# Mutating a minibinder against a HEAT repeat domain-containing protein

A loop proline was the landmark of this site on the target, a HEAT repeat domain-containing protein. Around it lay more loops and a stretch of helical surface carrying a histidine and several glutamates.

Target sequence: MNLVKLEIERHRWDGMQCGCDRSAAHVATDLLRLAQGGGEHGFDVVETLDGHAYIPSVLFEPSVPAVSVVLAALADDISPDAREGFLEALLHLVAGEGQSIKAEAEGRDLISECIDAAKSGIWLLYSEMFSGRSVGAAGYAYEVLTLVDEDEDRVRRAQAAAAHFLPEDLRPE

Starting minibinder, 63 residues: MSRKARIARLILEWFREVKNPSIEELKEGLKDIEEELEDSDEEDREEFRKQAKQVLKHYEEKQ

The two are predicted to dock like this:
Amino acid sequence: MNLVKLEIERHRWDGMQCGCDRSAAHVATDLLRLAQGGGEHGFDVVETLDGHAYIPSVLFEPSVPAVSVVLAALADDISPDAREGFLEALLHLVAGEGQSIKAEAEGRDLISECIDAAKSGIWLLYSEMFSGRSVGAAGYAYEVLTLVDEDEDRVRRAQAAAAHFLPEDLRPE
Amino acid sequence: MSRKARIARLILEWFREVKNPSIEELKEGLKDIEEELEDSDEEDREEFRKQAKQVLKHYEEKQ
């Protein structure tokens, strides 16, 4: 987990307000634990981050560095269950429609910041989509790409080319 | 996928369709999702109520 740990250490988590109103330092700890082998015993990334980095559609301050940590995890050697969990969480992080009261008051745009951070990992997402490793993971990668890749023609072409890797409901008509 | 994550996905998908809802639209949408869960087990319905209350509280505080 060297890449995940490296990325976690680049951020001042203790200076961020978690969705639970405490410091976000525990979010960093949880992300590292999840990357190292969490998730297989009913524990998952989405459940762990819910109430902390986000609630459905609402982003809190740690969501932004969480995107970067997820991308580092996808580039690292993590288990298939962790990989799928991190991809599902990434969908929640880039699909925000609102943000915390604190972020709003400070003039932040956590929604745009998360989308921008995810753009730096576009080819990690395309690689997952075409990997053949997991239909669920490919589906989440595709859904994230529909939200973050500004080149809509590329996403559409990739959907068609990778159709047999995707869940049936995400294939082209 | 855990119960918490599965229920969160239902709410997320609603927000992706209805972008920038009014409080009234949000209440109506959450009621529609709750009705879809009528045949689900009680733990699913309880988890949905918990998450829906949290989301609604957030948007009411923003006014």
């Amino acid at each position: 987990m060297n890449l995940v740990k490296l990325e976690i250490e680049r951020h001042r988590w203790d200076g961020m307000q978690c969705g639970c109103d405490r410091s976000a330092a525990h979010v960093a700890t949880d992300l590292l634990r999840l990357a190292q082998g969490g998730g297989e015993h009913g524990f998952d990334v989405v459940e762990t981050l819910d109430g902390h980095a986000y609630i459905p559609s609402v982003l809190f301050e740690p969501s932004v560095p969480a995107v970067s940590v997820v991308l580092a995890a996808l580039a690292d050697d993590i288990s298939p269950d962790a990989r799928e969990g991190f991809l599902e969480a990434l969908l929640h992080l880039v699909a925000g429609e609102g943000q915390s009261i604190k972020a709003e008051a400070e003039g932040r745009d956590l929604i745009s910041e998360c989308i921008d951070a995810a753009k730096s990992g576009i080819w990690l997402l395309y690689s997952e989509m075409f990997s053949g490793r997991s239909v669920g993971a490919a589906g989440y990668a595709y859904e994230v790409l529909t939200l973050v890749d500004e080149d809509e023609d590329r996403v559409r072409r990739a959907q068609a080319a990778a159709a047999h890797f995707l869940p049936e409901d995400l294939r082209p008509e | 996928m855990s119960r918490k994550a599965r229920i969160a996905r239902l709410i997320l998908e609603w927000f992706r369709e209805v972008k920038n809802p009014s409080i009234e639209e949000l209440k109506e949408g959450l009621k529609d999702i709750e009705e879809e869960l009528e045949d689900s087990d009680e733990e699913d319905r309880e988890e949905f109520r918990k998450q829906a209350k949290q989301v609604l509280k957030h948007y009411e505080e923003k006014q």

All structures and binding effects here came from structure prediction, and none was measured at the bench.

At the start, binder I11 in helix 1 and V55 in helix 3 both rested on that proline, target P56. Each mutant was built from and compared with the best design so far, called the parent.

## H58D

With H58D, the binder was predicted to rank below the parent. In helix 3, H58 had nestled against target V58 and S100 and hydrogen-bonded to the Q99 backbone. The mutant could not be placed reliably, but a short carboxylate would plausibly replace neither the ring's packing nor its ability to donate a hydrogen bond.

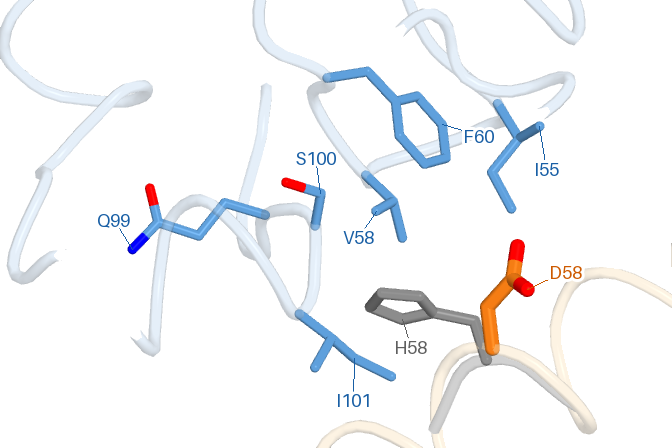
H58D laid onto the parent's pose near target V58, Q99 and S100, with the old side chain gray, the new one orange and target residues blue. These views use one predicted model apiece and draw its polar contacts as dashes; a bond that most other predictions lack is treated as absent in the text.

## Y59E+E61D

The computed verdict on Y59E+E61D was reduced binding. On helix 3, Y59 had hydrogen-bonded to target S57 and leaned on V58, while binder E61 only grazed target I101. No dependable pose emerged. Extra negative charge near target E97 may have hurt, though neither mutation was tested alone.

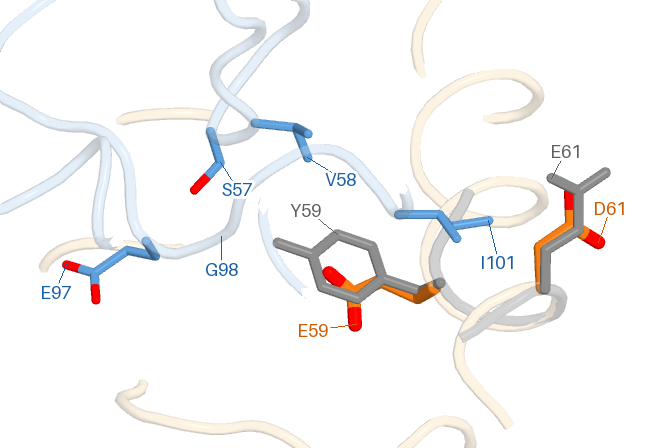
Y59E+E61D with target S57, V58, E97 and I101.

## E24D

Honestly, the E24D mutant looked like a wash in the prediction. This helix 2 position made no lasting target contact with either acid, so shortening it presumably mattered little. The parent stayed.

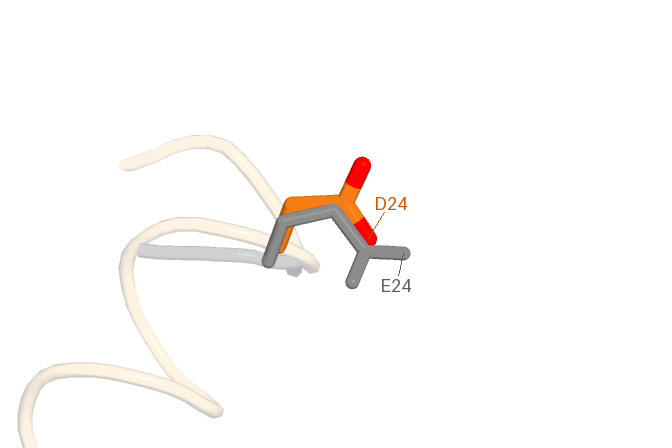
E24D, with no target residue close enough to draw.

## A8V

With A8V, predicted binding fell below the parent's. A8, in helix 1, had just brushed target P56 and H92, and the valine version had no trustworthy pose. My reading is that a branched side chain needed more room than this spot offered.

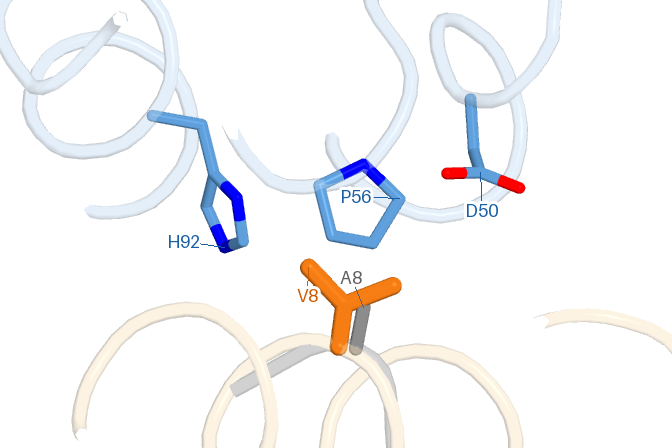
A8V laid onto the parent's pose beside target D50, P56 and H92.

## H58A

The verdict on H58A was weaker modelled binding. Alanine removed the ring that had met target V58, S100 and the Q99 backbone, and the binder's placement became uncertain. Since a neutral replacement also lost, the aspartate result probably reflected more than charge.

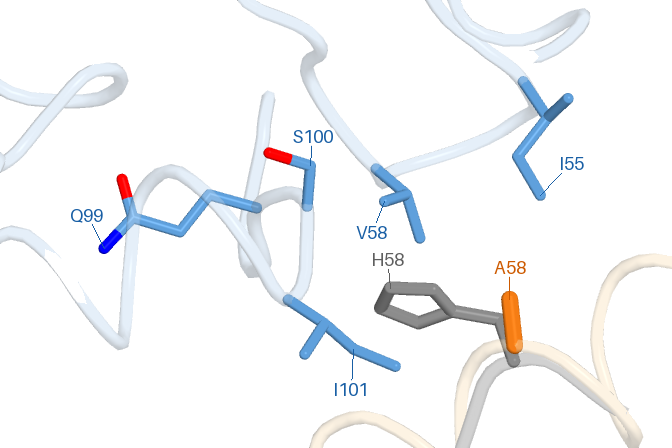
H58A laid onto the parent's pose near target V58, Q99 and S100.

## R9Q

The R9Q mutant looked like a step backward in the model. R9 had formed a salt bridge from helix 1 to target E143. Shorter, neutral glutamine cannot make that charge pair, a likely explanation, although there was no reliable pose to check it against.

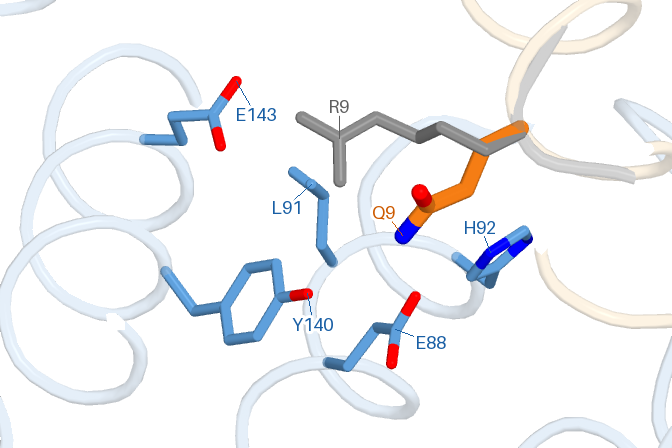
R9Q laid onto the parent's pose near target H92, Y140 and E143.

## Q54R+H58A

With Q54R+H58A, the binder was expected to trail the parent. In helix 3, Q54 had lain against target I55, and binder H58 against target V58 and S100. The new contacts could not be established. H58A had already lost alone, so I can only say that arginine did not rescue it.

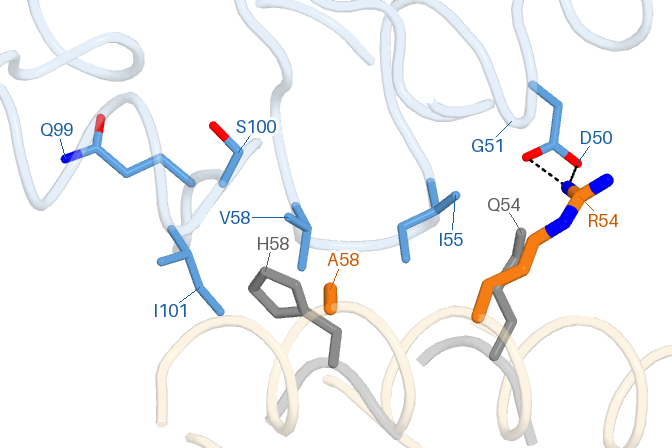
Q54R+H58A with target D50, I55, V58 and S100.

## F15W

The predicted verdict on F15W was reduced binding. F15 in helix 1 had pressed against target S57, and the mutant found no convincing pose. Tryptophan's larger ring may have been too much to fit against that loop.

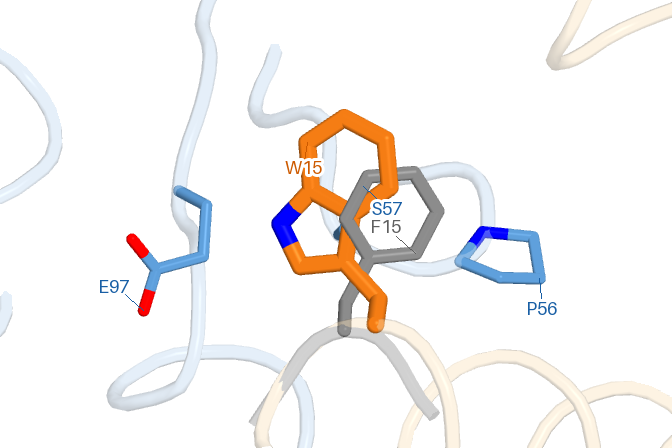
F15W laid onto the parent's pose by target P56, S57 and E97.

## A5K+Y59H

Honestly, A5K+Y59H looked like an improvement in the prediction, and it became the parent. In helix 1, A5 had touched only target V46. Lysine kept that contact and reached target D44 and E88 to form salt bridges. In helix 3, H59 preserved tyrosine's hydrogen bond to target S57 and its packing with V58, and also met E97.

Elsewhere, binder L12 gained target L91 and the binder's N20 backbone bonded to target E97, while binder S2 and Q54 let go of target D44 and I55, respectively. The salt bridges were a tempting explanation, but the credit belonged to the pair.

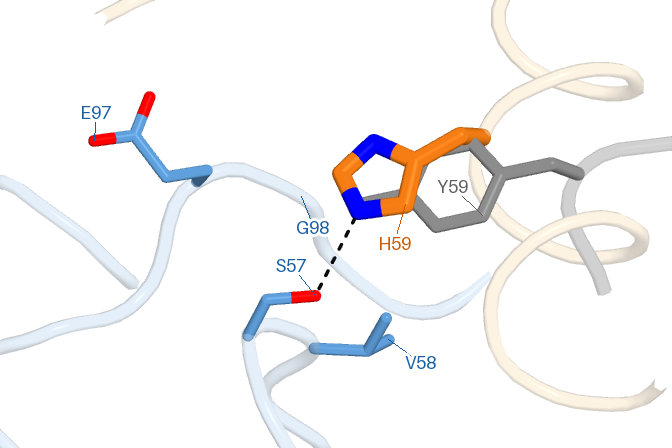
Y59H with target S57, V58, E97 and G98.

## K62I

With K62I, the binder came out below its new parent in modelled binding. Near the end of helix 3, K62 had hydrogen-bonded to the backbone of target E97, whereas isoleucine sat against target E104. A greasy contact with an acid was apparently a poor trade, even though binder K4 gained a salt bridge to target D50.

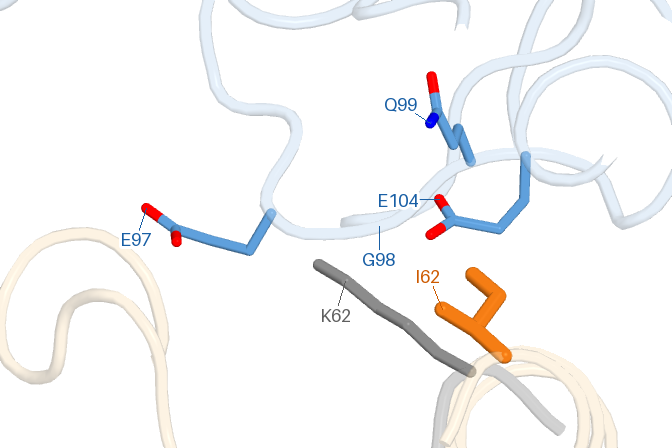
K62I with target E97, G98, Q99 and E104.

## P21V+K62S

The computed verdict on P21V+K62S was weaker binding. Binder P21, in a loop, had skimmed target E97, whose backbone bonded to binder K62. The mutant's pose was unresolved. Losing proline's rigidity, lysine's reach or both could have been responsible.

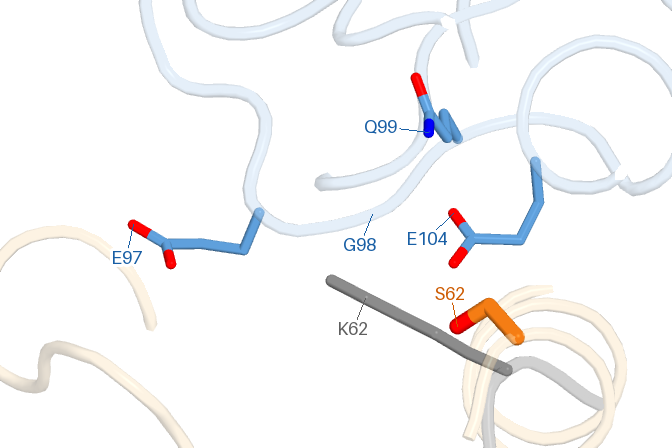
K62S with target E97, G98, Q99 and E104.

## R16T+V55P

Frankly, R16T+V55P looked like a big step backward in the model. R16 in helix 1 had made a salt bridge to target E143 and a hydrogen bond to T146, while binder V55 covered target P56. No credible pose remained. Threonine lacks arginine's charge and length, and proline probably disrupted helix 3, but their effects could not be separated.

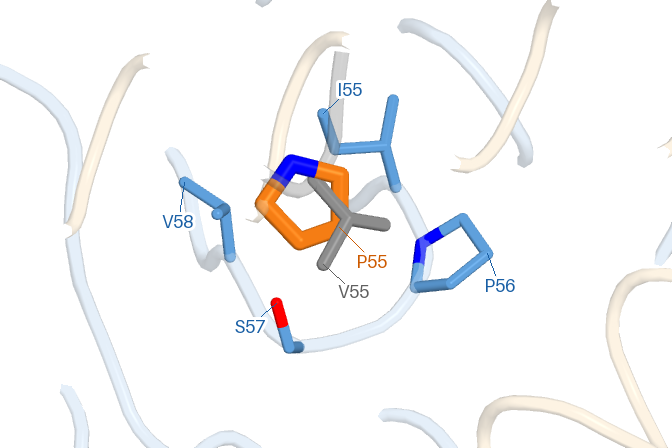
V55P with target I55, P56, S57 and V58.

## K5S

With K5S, the binder was predicted to rank far above the parent, and the mutation was carried forward. Serine gave up the salt bridges to target D44 and E88 and hydrogen-bonded to E88 and H92 instead. The pose shifted: binder S2 left target E47 to bond with E88, including through its own backbone, and binder L12 lost target L91 and H92.

A small hydroxyl side chain may have let the start of helix 1 seat more snugly. Evidently, a residue making attractive salt bridges could still be bettered.

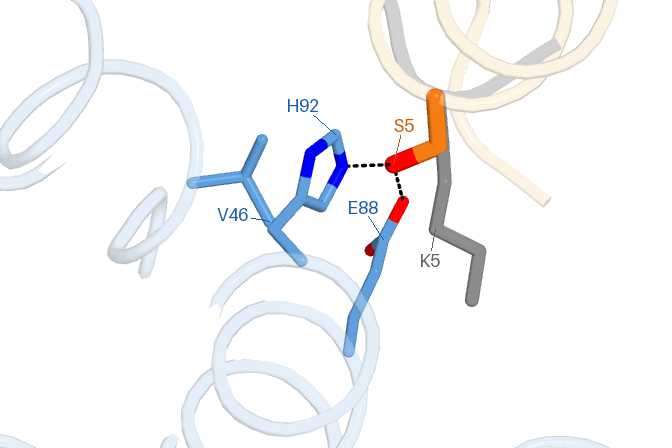
K5S, with the old binder laid onto the new pose, near target V46, E88 and H92.

## S5H

The verdict on S5H was sharply reduced predicted binding. Histidine lay against target E88, L91 and Y140 but lacked serine's hydrogen bonds to E88 and H92. Binder S2 also lost its backbone bond to target E88. The added packing seemingly could not pay for the disturbed polar network.

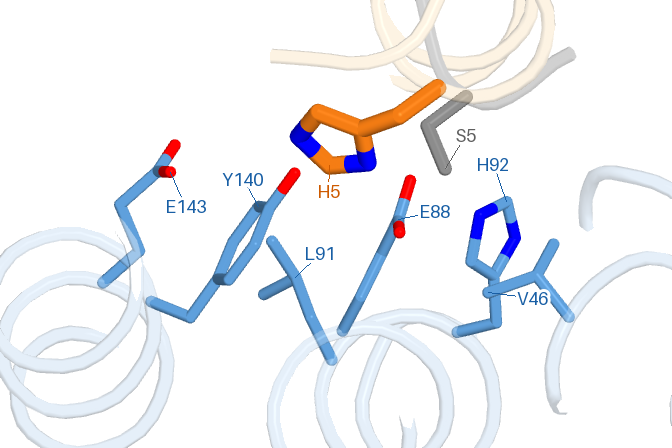
S5H with target E88, L91, H92 and Y140.

## L12E

The L12E mutant looked like an improvement in the model and took over as parent. In helix 1, leucine had contacted target S57, A95 and E97. Glutamate fitted against P56, S57, H92 and A95, and hydrogen-bonded to H92. Binder R16 moved from target E97 to L147, and binder H58 regained its bond to the target's Q99 backbone.

Why would an acid suit such an acidic site? Probably its methylene groups preserved packing while its carboxylate found a local partner in the histidine.

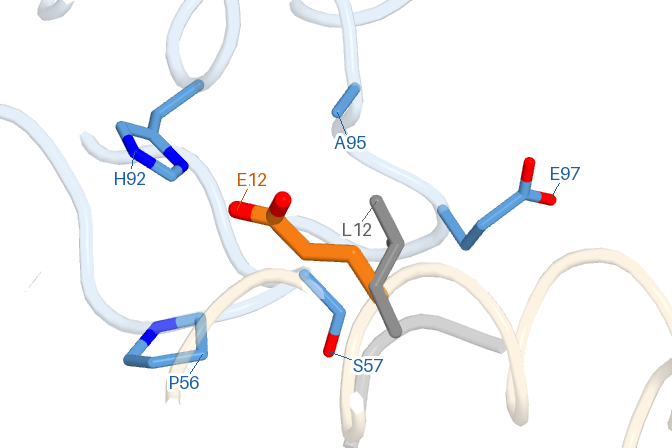
L12E with target P56, S57, H92 and A95.

## M1V+F15L

With M1V+F15L, computed binding dropped far below the parent's. At the binder's N-terminus, valine still touched target Y140, as methionine had. In helix 1, leucine kept phenylalanine's contact with target S57 but not with E97. Binder K19 lost its salt bridge to target E97, and binder E12 and R16 came away from target A95 and L147, respectively. The losses clustered around position 15, which made me suspect the missing ring, but M1V could not be cleared.

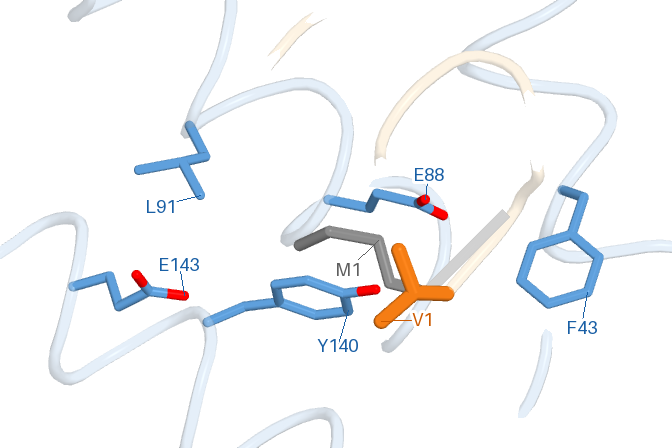
M1V with target F43, E88, L91 and Y140.

## The resulting design and what the target favored

The best design was K5S and L12E built on A5K+Y59H, or A5S+L12E+Y59H overall, and it was predicted to bind far better than the start.

Final sequence: MSRKSRIARLIEEWFREVKNPSIEELKEGLKDIEEELEDSDEEDREEFRKQAKQVLKHHEEKQ

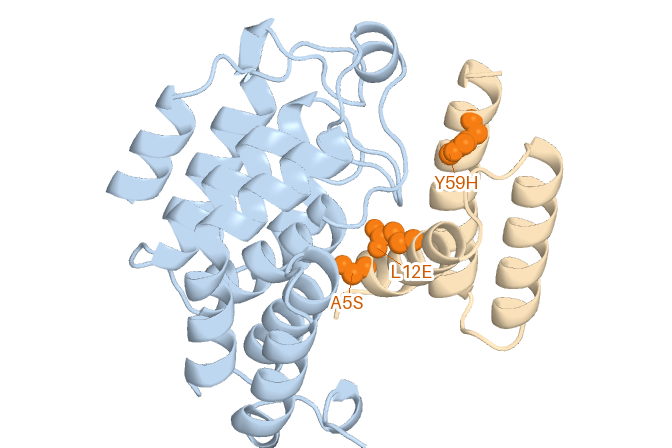
The whole final complex, with the target pale blue, the binder pale orange and side chains that differ from the start as orange spheres.

In this confidently modelled interface, helix 1 did much of the work. The predictions favored a small hydrogen-bonding residue at binder position 5, facing target E88 and H92, and glutamate at 12, sharing that histidine. Binder A8, I11, Q51 and V55 gathered around target P56, with alanine preferred over valine at 8. They also favored phenylalanine at 15 against target S57 and E97, and histidine at 58 against target V58, Q99 and S100.

Binder K4, R9 and K19 paired with target D50, E143 and E97, respectively, though only R9 was tested directly. Lysine beat isoleucine at 62, while the contribution of binder H59 was never isolated. The predictions argued against extra bulk at 5, 8 or 15, against removing the ring at 58 or the charge at 9, and, more tentatively, against proline within helix 3.